The starting design was a 94-residue helical minibinder, modelled against the large ribosomal subunit protein uL18 of Nanoarchaeum equitans. All structures and outcomes here are computed predictions, and real binding may differ.

Target sequence: MAHGPRYRVPFRRRREGKTVYRKRLKLLLSGKPRLVVRRFNSNILAQLVEYDPKGDRVIFTIHSNVLKKYGWKGHRGNLPSAYLVGLIAGYEALKRGYKEAVLDIGRYKSTKGNALYAVLKGALDAGLNIPHSETILPSEDRIRGEHIANYAKMLKENEELYKKQFSRYLKEGLDPEQLPNHFEEVKQKIISQYQ

Starting binder: MTIKELAEKLIDHFGGDKEAFDRFLSSLLLAVADEEMEEFAEENADVFDFLAEKVTAADVEEFLGEYEDDEEPDGLDNFISILLIVLQLFREEQ

A model of the two together, with the target as the first chain:
């Protein structure tokens, strides 16, 4: 049997319980591009989209896989990685002359909301002006991955659970206790590239 | 298989027509922005069937990183994510 992923394509144009509210919001927020943030199984995407009566235009797209170029060894769908994606996206927008955007997180599950708002924080830190409520932003400690590092420290005495929980970090050669330091190192590499 | 080899196979699937492939990739970006990925996959079923034939679970893990649970992940999400990486590679080389 083939071991590749399987897919099924449901017809979802008029899906029950799922409404495309972003199209209405897009029309109401006239004149400003939207920073589209989407979450995949193991990755984060940010793209800047500009409304045009002749059809929307995607200005750029940032998939969290690009973090590998900066030496990122962490998971590419967690809060630290989402922040770094947002930082890159904010810089790319500014480089192209876009000073403002509106956030478009589409439809998402509540458990994924923090990662999507970490992207927002990264873009804000780059200098991109995006309307938001301060209460939705993740704390600096969570963005740096301090909670992950602390959990790794607590789990060290249980080798079986430690290896299971941090298998991805260990495979990449990253000590999960060093995640905040690694995050800062990669953040500085990104900042340097855009200076 | 490498992501570059996959990109080459995808271009070949388009008859070597890089302009048609780039238009496909542009349509992908809009479908993601509008959350119409299921419709996009249906409209491009030949490409997604090609991916299902060529891409293994090991390839997915190599391209995207490890997934978190014992159940098989949603293949559409993975294929869209892989195509986004292919898009990045393709446009960097143009």
């Amino acid at each position: 049997m083939a071991h590749g992923p399987r897919y099924r394509v449901p017809f979802r144009r008029r899906r029950e319980g799922k409404t495309v509210y972003r199209k209405r919001l897009k029309l109401l927020l006239s004149g400003k591009p939207r920073l589209v943030v989407r979450r995949f199984n193991s990755n984060i995407l940010a793209q800047l989209v500009e409304y045009d009566p002749k059809g929307d235009r995607v200005i750029f797209t940032i998939h969290s896989n690009v973090l590998k170029k900066y030496g990122w060894k962490g998971h590419r769908g967690n809060l630290p990685s989402a922040y770094l994606v947002g930082l890159i996206a904010g810089y790319e927008a500014l480089k192209r002359g876009y000073k403002e955007a509106v956030l478009d997180i589409g439809r998402y599950k509540s458990t994924k909301g923090n990662a999507l708002y970490a992207v927002l924080k990264g873009a804000l830190d780059a200098g991109l002006n995006i309307p938001h409520s301060e209460t939705i932003l993740p704390s600096e400690d969570r963005i740096r991955g301090e909670h992950i590092a602390n959990y790794a420290k607590m789990l060290k005495e249980n080798e079986e659970l430690y290896k299971k929980q941090f298998s991805r970090y260990l495979k990449e050669g990253l000590d999960p206790e060093q995640l905040p330091n690694h995050f800062e190192e990669v953040k500085q590499k990104i900042i340097s590239q855009y200076q | 298989m490498t992501i570059k080899e996959l990109a080459e196979k995808l271009i070949d699937h388009f008859g070597g027509d890089k302009e048609a492939f780039d238009r496909f990739l542009s349509s992908l970006l809009l479908a993601v922005a509008d959350e119409e990925m299921e419709e996009f996959a249906e409209e491009n079923a030949d490409v997604f069937d090609f991916l299902a034939e060529k891409v293994t679970a090991a390839d997915v893990e190599e391209f995207l990183g490890e997934y978190e649970d014992d159940e098989e992940p949603d293949g559409l999400d993975n294929f869209i994510s892989i195509l986004l990486i292919v898009l990045q590679l393709f446009r960097e080389e143009q």

Binder helices 2 and 6 lay across the target's strands, with D77, I80, S81 and L84 gathered around target F40. Helices 3 to 5 met the target's N-terminal loop. Each variant below changed binder residues in the baseline, meaning the best design up to that point.

The first variant paired D34R in helix 2 with A57P in helix 5. D34 had sat near the like-charged target D56, while A57 grazed the target's N-terminus. The predicted effect was slightly detrimental, so the baseline stood. The new arginine formed a salt bridge with D56 but approached the positive target R24, and the binder shifted. Proline made no lasting contact and may have strained its helix.

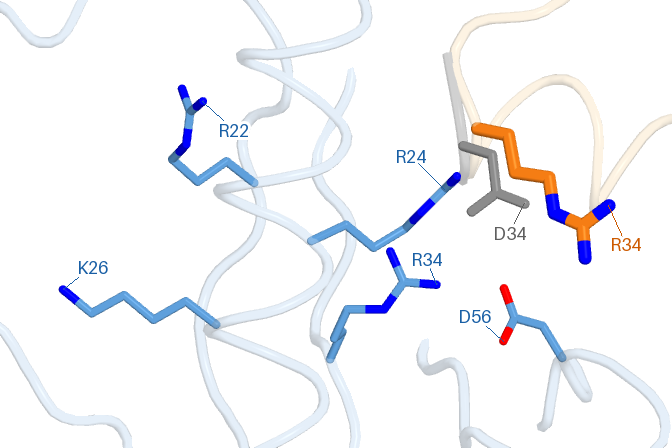
D34R near target R24 and D56, with the old side chain gray, the new one orange and target residues blue. These views use one predicted model apiece and draw its polar contacts as dashes; the text goes by what most predictions agree on, which may be fewer bonds.

D77F, I85Q and Q88K all fell in helix 6, where D77 had touched target F40 and N41, I85 target H63 and N65, and Q88 target V66. The outcome for modelled binding was a large loss. The binder could no longer be placed reliably, leaving no contacts to explain why.

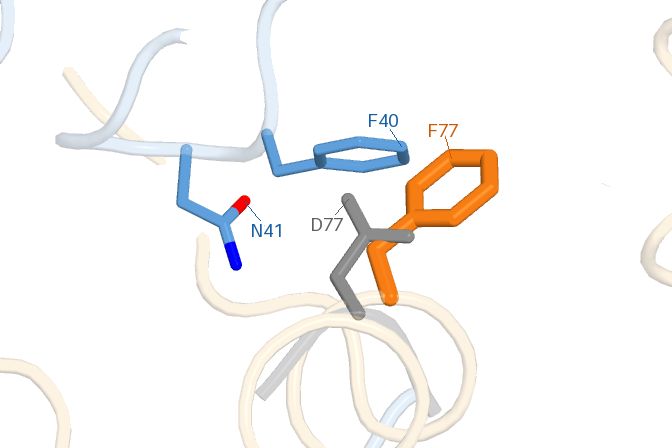
D77F with target F40 and N41.

Next came F48I and D49M in helix 4, with A57Q and S81N. F48 had rested on target Y7, D49 and A57 had brushed the same loop, and S81 had touched target F40 and hydrogen-bonded to H63. Complex formation was predicted to suffer. Asparagine kept serine's contacts, but the other three held nothing steadily and the binder moved. Losing the aromatic pairing with Y7 was a plausible cause.

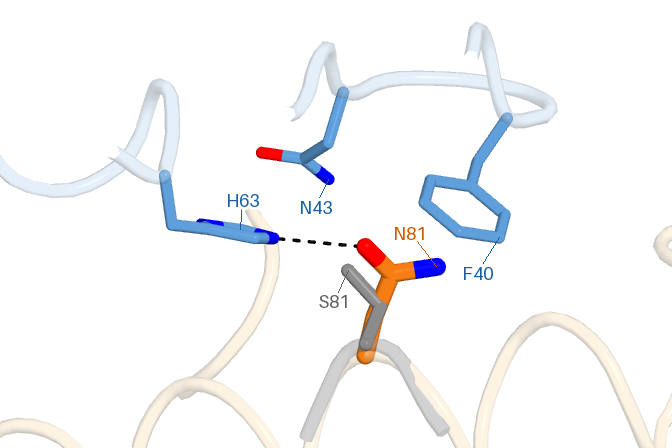
S81N among target F40, N43 and H63.

D34R was then combined with E35D in the adjoining loop and M37Q in helix 3. D34 had faced target D56, E35 had met target R38, G106 and the R107 backbone, and M37 had leaned on target F40. Predicted binding was slightly stronger, and this became the baseline. Binder R34 and D35 formed salt bridges with target D56 and R107, respectively, while Q37 left F40. Better charge matching may have outweighed the lost packing.

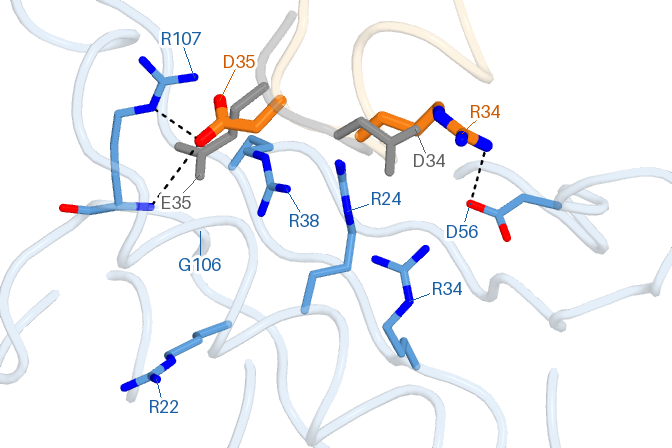
E35D and D34R with target R24, R38, D56 and R107.

Another variant combined Q37Y, E39W, T56Y and F79L. Of the old residues, only F79 in helix 6 had been firmly engaged, against target P5 and Y7. Binding was expected to fall sharply. Y37 reached target K109, W39 target F11 and R14, and Y56 target M1 and A2, but L79 lost both of phenylalanine's partners. The added aromatics apparently could not offset contacts lost there and along helix 2.

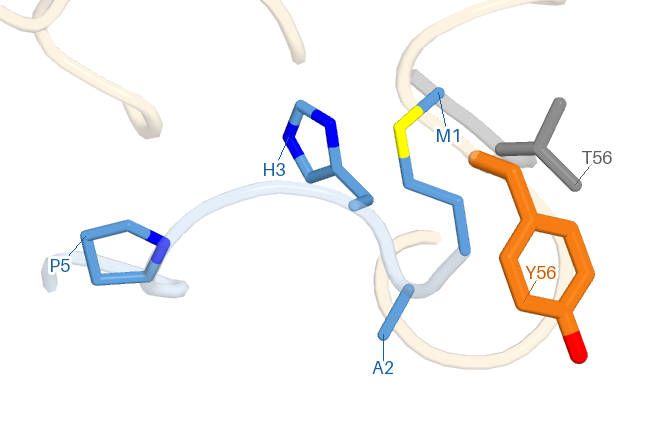
T56Y beside target M1, A2 and P5.

F48M, D77F and L84M replaced the partner of target Y7 and two neighbours of target F40. The computed verdict was unfavorable. M48 kept Y7 and F77 lay against target R13, F40 and Y108, but M84 slipped off F40 and binder E66 lost several hydrogen bonds. Accommodating the bulky ring may have cost contacts elsewhere.

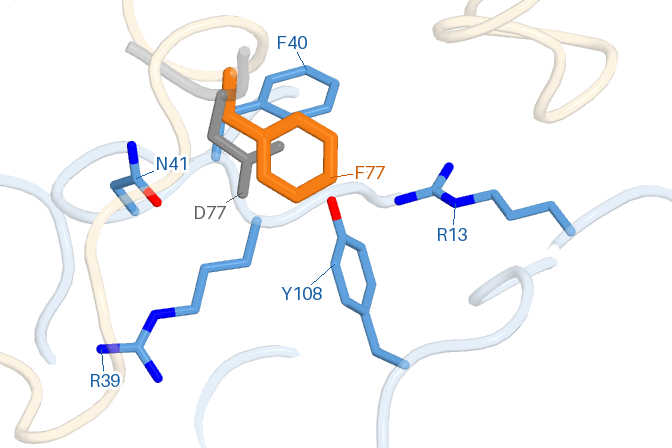
D77F among target R13, F40 and Y108.

E38D in helix 3 and L64V in helix 5 shortened side chains that had touched target F11 and N43, respectively. The result was a slight predicted improvement, and both were carried forward. D38 only skimmed the target, while V64 kept a backbone hydrogen bond to N43. Neither explained the gain, though a new backbone hydrogen bond between binder G65 and target S42 may have helped.

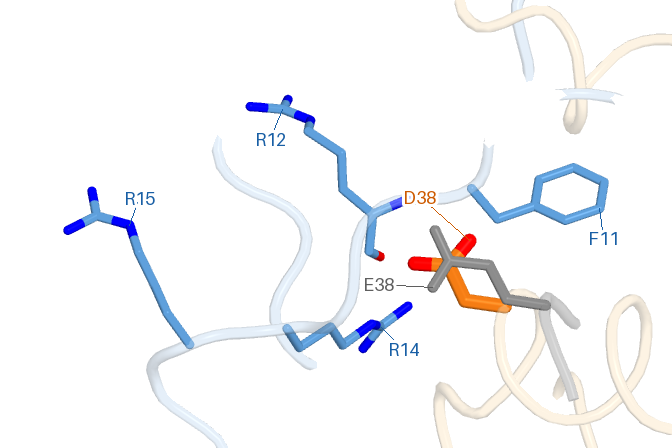
E38D near target F11, R12 and R14.

D35E, Q37E and L84A followed. D35 had paired with target R107, Q37 had grazed target F40, and L84 had covered target F40, L45 and H63. Modelled complex formation hardly changed, and the baseline stayed. E35 kept its salt bridge and E37 gained one with target R14, whereas alanine reached only H63. Added charge pairing perhaps balanced the lost hydrophobic contact.

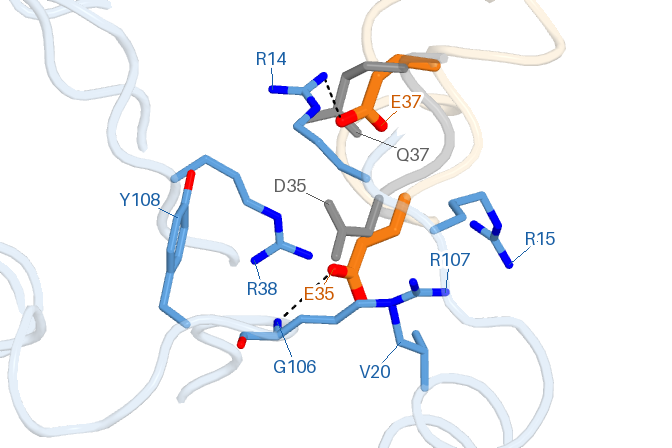
D35E and Q37E with target R14, R38 and R107.

In helix 5, F63W replaced a ring that had brushed target N65 and R76, and V64L a residue bonded through the backbone to target N43. Predicted binding was on par with the baseline, so neither was kept. The binder shifted, W63 made a backbone hydrogen bond to R76, and L64 touched only lightly. Extra bulk here seemed to offer little.

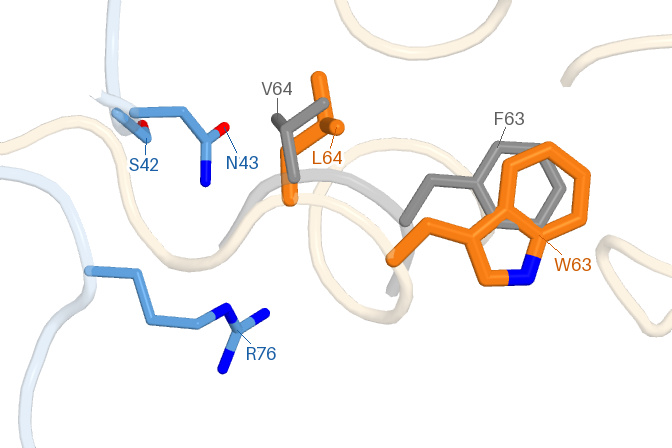
V64L and F63W near target S42, N43 and R76.

L29E in helix 2 came with three reversions, D35E, D38E and V64L. L29 had rested on target V58 and T61, D35 had held target R107, D38 had been almost free, and V64 had bonded to target N43. Binding was expected to increase, making this the new baseline. E29 kept leucine's contacts and added a hydrogen bond to T61, and E35 bridged both target R38 and R107. E38 met target P10, and L64 settled against N43. Glutamate's reach probably let it pack and make polar contacts at once, though no substitution was tested alone.

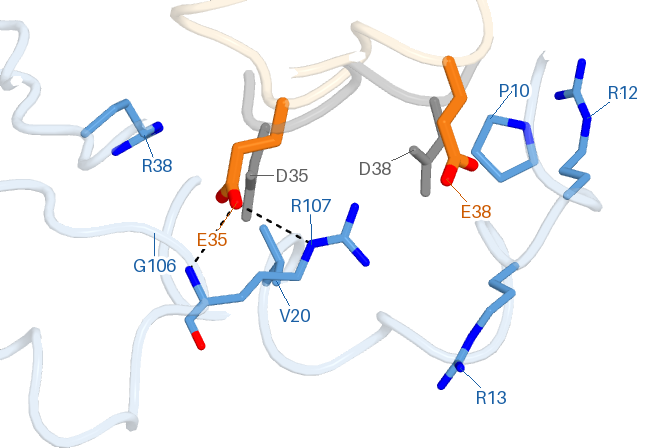
D35E and D38E with target P10, R38 and R107.

The next variant carried L30Q, A41W, A57I and I80Y. L30 had touched target D56, I80 had touched target F40, and both alanines had skimmed the target's N-terminal loop. The prediction judged the set detrimental. W41 lay against target P5, R6 and V9, I57 reached target M1, Y80 kept F40, and Q30 bonded to the D56 backbone. However, binder R34 lost its salt bridge and F48 lost target Y7, suggesting that the newcomers displaced useful contacts.

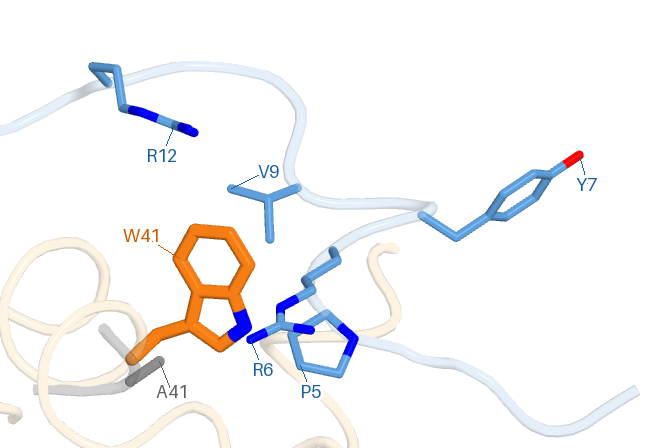
A41W beside target P5, R6 and V9.

V32T in helix 2 and Q88M in helix 6 changed residues that had rested on target L45 and V66, respectively. The outcome was a large loss in predicted engagement. The binder shifted, with T32 making a backbone hydrogen bond to target R38 and M88 moving to target H63. Threonine's hydroxyl may have suited the hydrophobic L45 poorly, but either change could have been responsible.

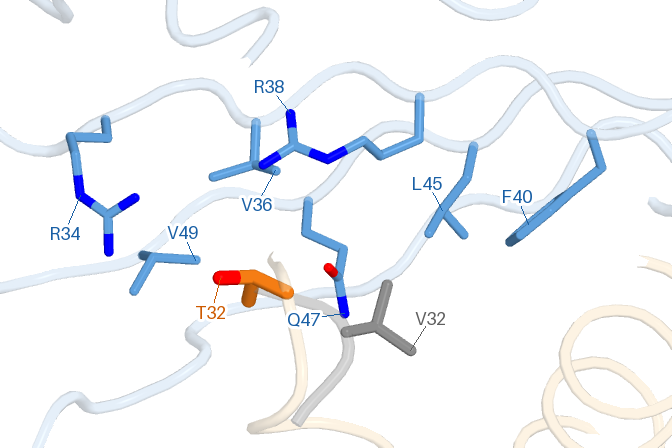
V32T near target R38, F40 and L45.

Q88I and E92N altered the end of helix 6, where Q88 had met target V66 and E92 had formed a salt bridge with target K69. The modelled complex was less favorable. I88 turned to target H63, N92 found no stable partner, and the binder shifted. The original polar pair may have helped hold the helix in register.

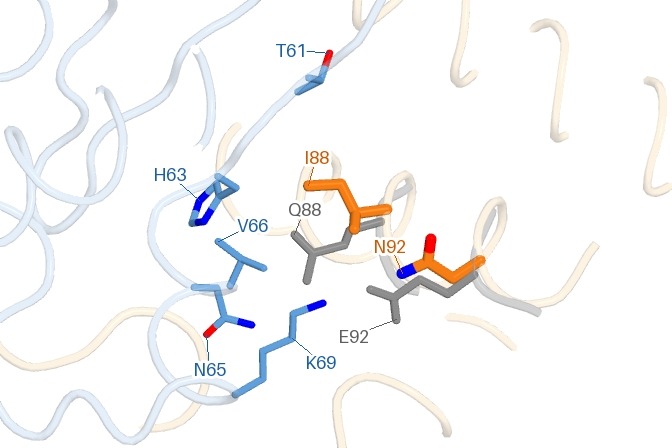
Q88I and E92N with target H63, V66 and K69.

V32W, E42F and E68Q touched separate patches. V32 had met target L45, E42 in helix 3 had met target V9, and the loop residue E68 had paired with target R168. Predicted binding was far weaker than the baseline's. W32 spread over target R38, F40 and L45, F42 disengaged, and Q68 hydrogen-bonded to target H75 but lost the salt bridge. Crowding and the removal of two acids facing a basic target were both plausible causes.

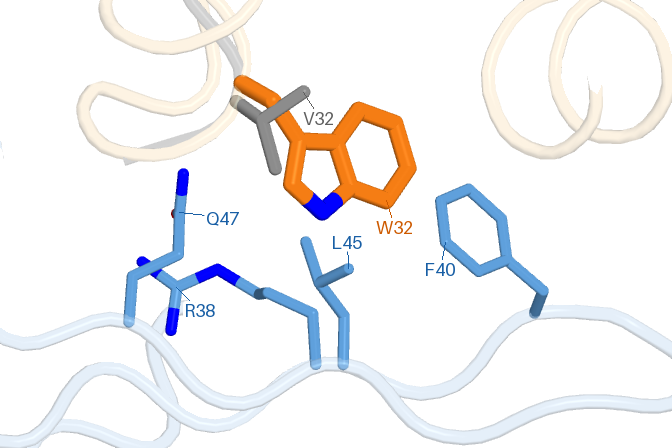
V32W among target R38, F40, L45 and Q47.

The best design overall was the variant that introduced L29E: MTIKELAEKLIDHFGGDKEAFDRFLSSLELAVAREEQEEFAEENADVFDFLAEKVTAADVEEFLGEYEDDEEPDGLDNFISILLIVLQLFREEQ

After the reversions, it differed from the start only by L29E, D34R and M37Q. Even so, it was predicted to bind far better, with a confidently modelled interface.

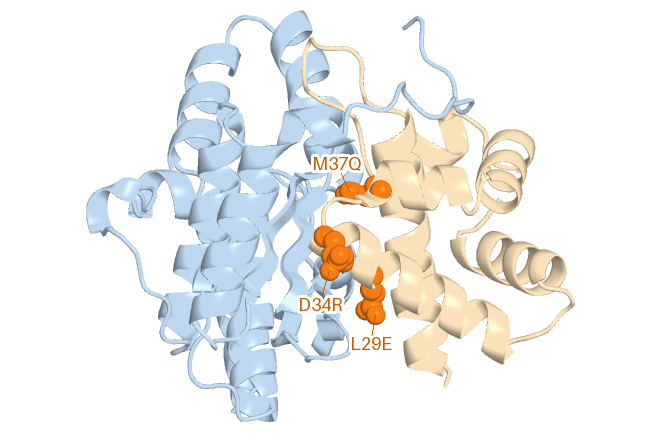
The final complex, with the target pale blue, the binder pale orange and side chains that differ from the start as orange spheres.

For this target, the predictions favor a compact hydrophobic centre ringed by matched charges. Binder V32, I80 and L84 cover the patch formed by target F40 and L45, S81 hydrogen-bonds beside it, and the aromatic F48 and F79 hold target Y7. Around them, the models favor glutamate at binder position 29 for target T61, arginine at 34 for target D56, and acids at 35, 68 and 92 for target R107, R168 and K69, respectively.

The predictions argue against adding large aromatics at binder positions 32, 77 or 80, removing them at 48 or 79, replacing Q88, or neutralizing paired acids. Those cautions come from grouped substitutions, so each is an inference, but new contacts repeatedly failed to pay off when established ones were lost.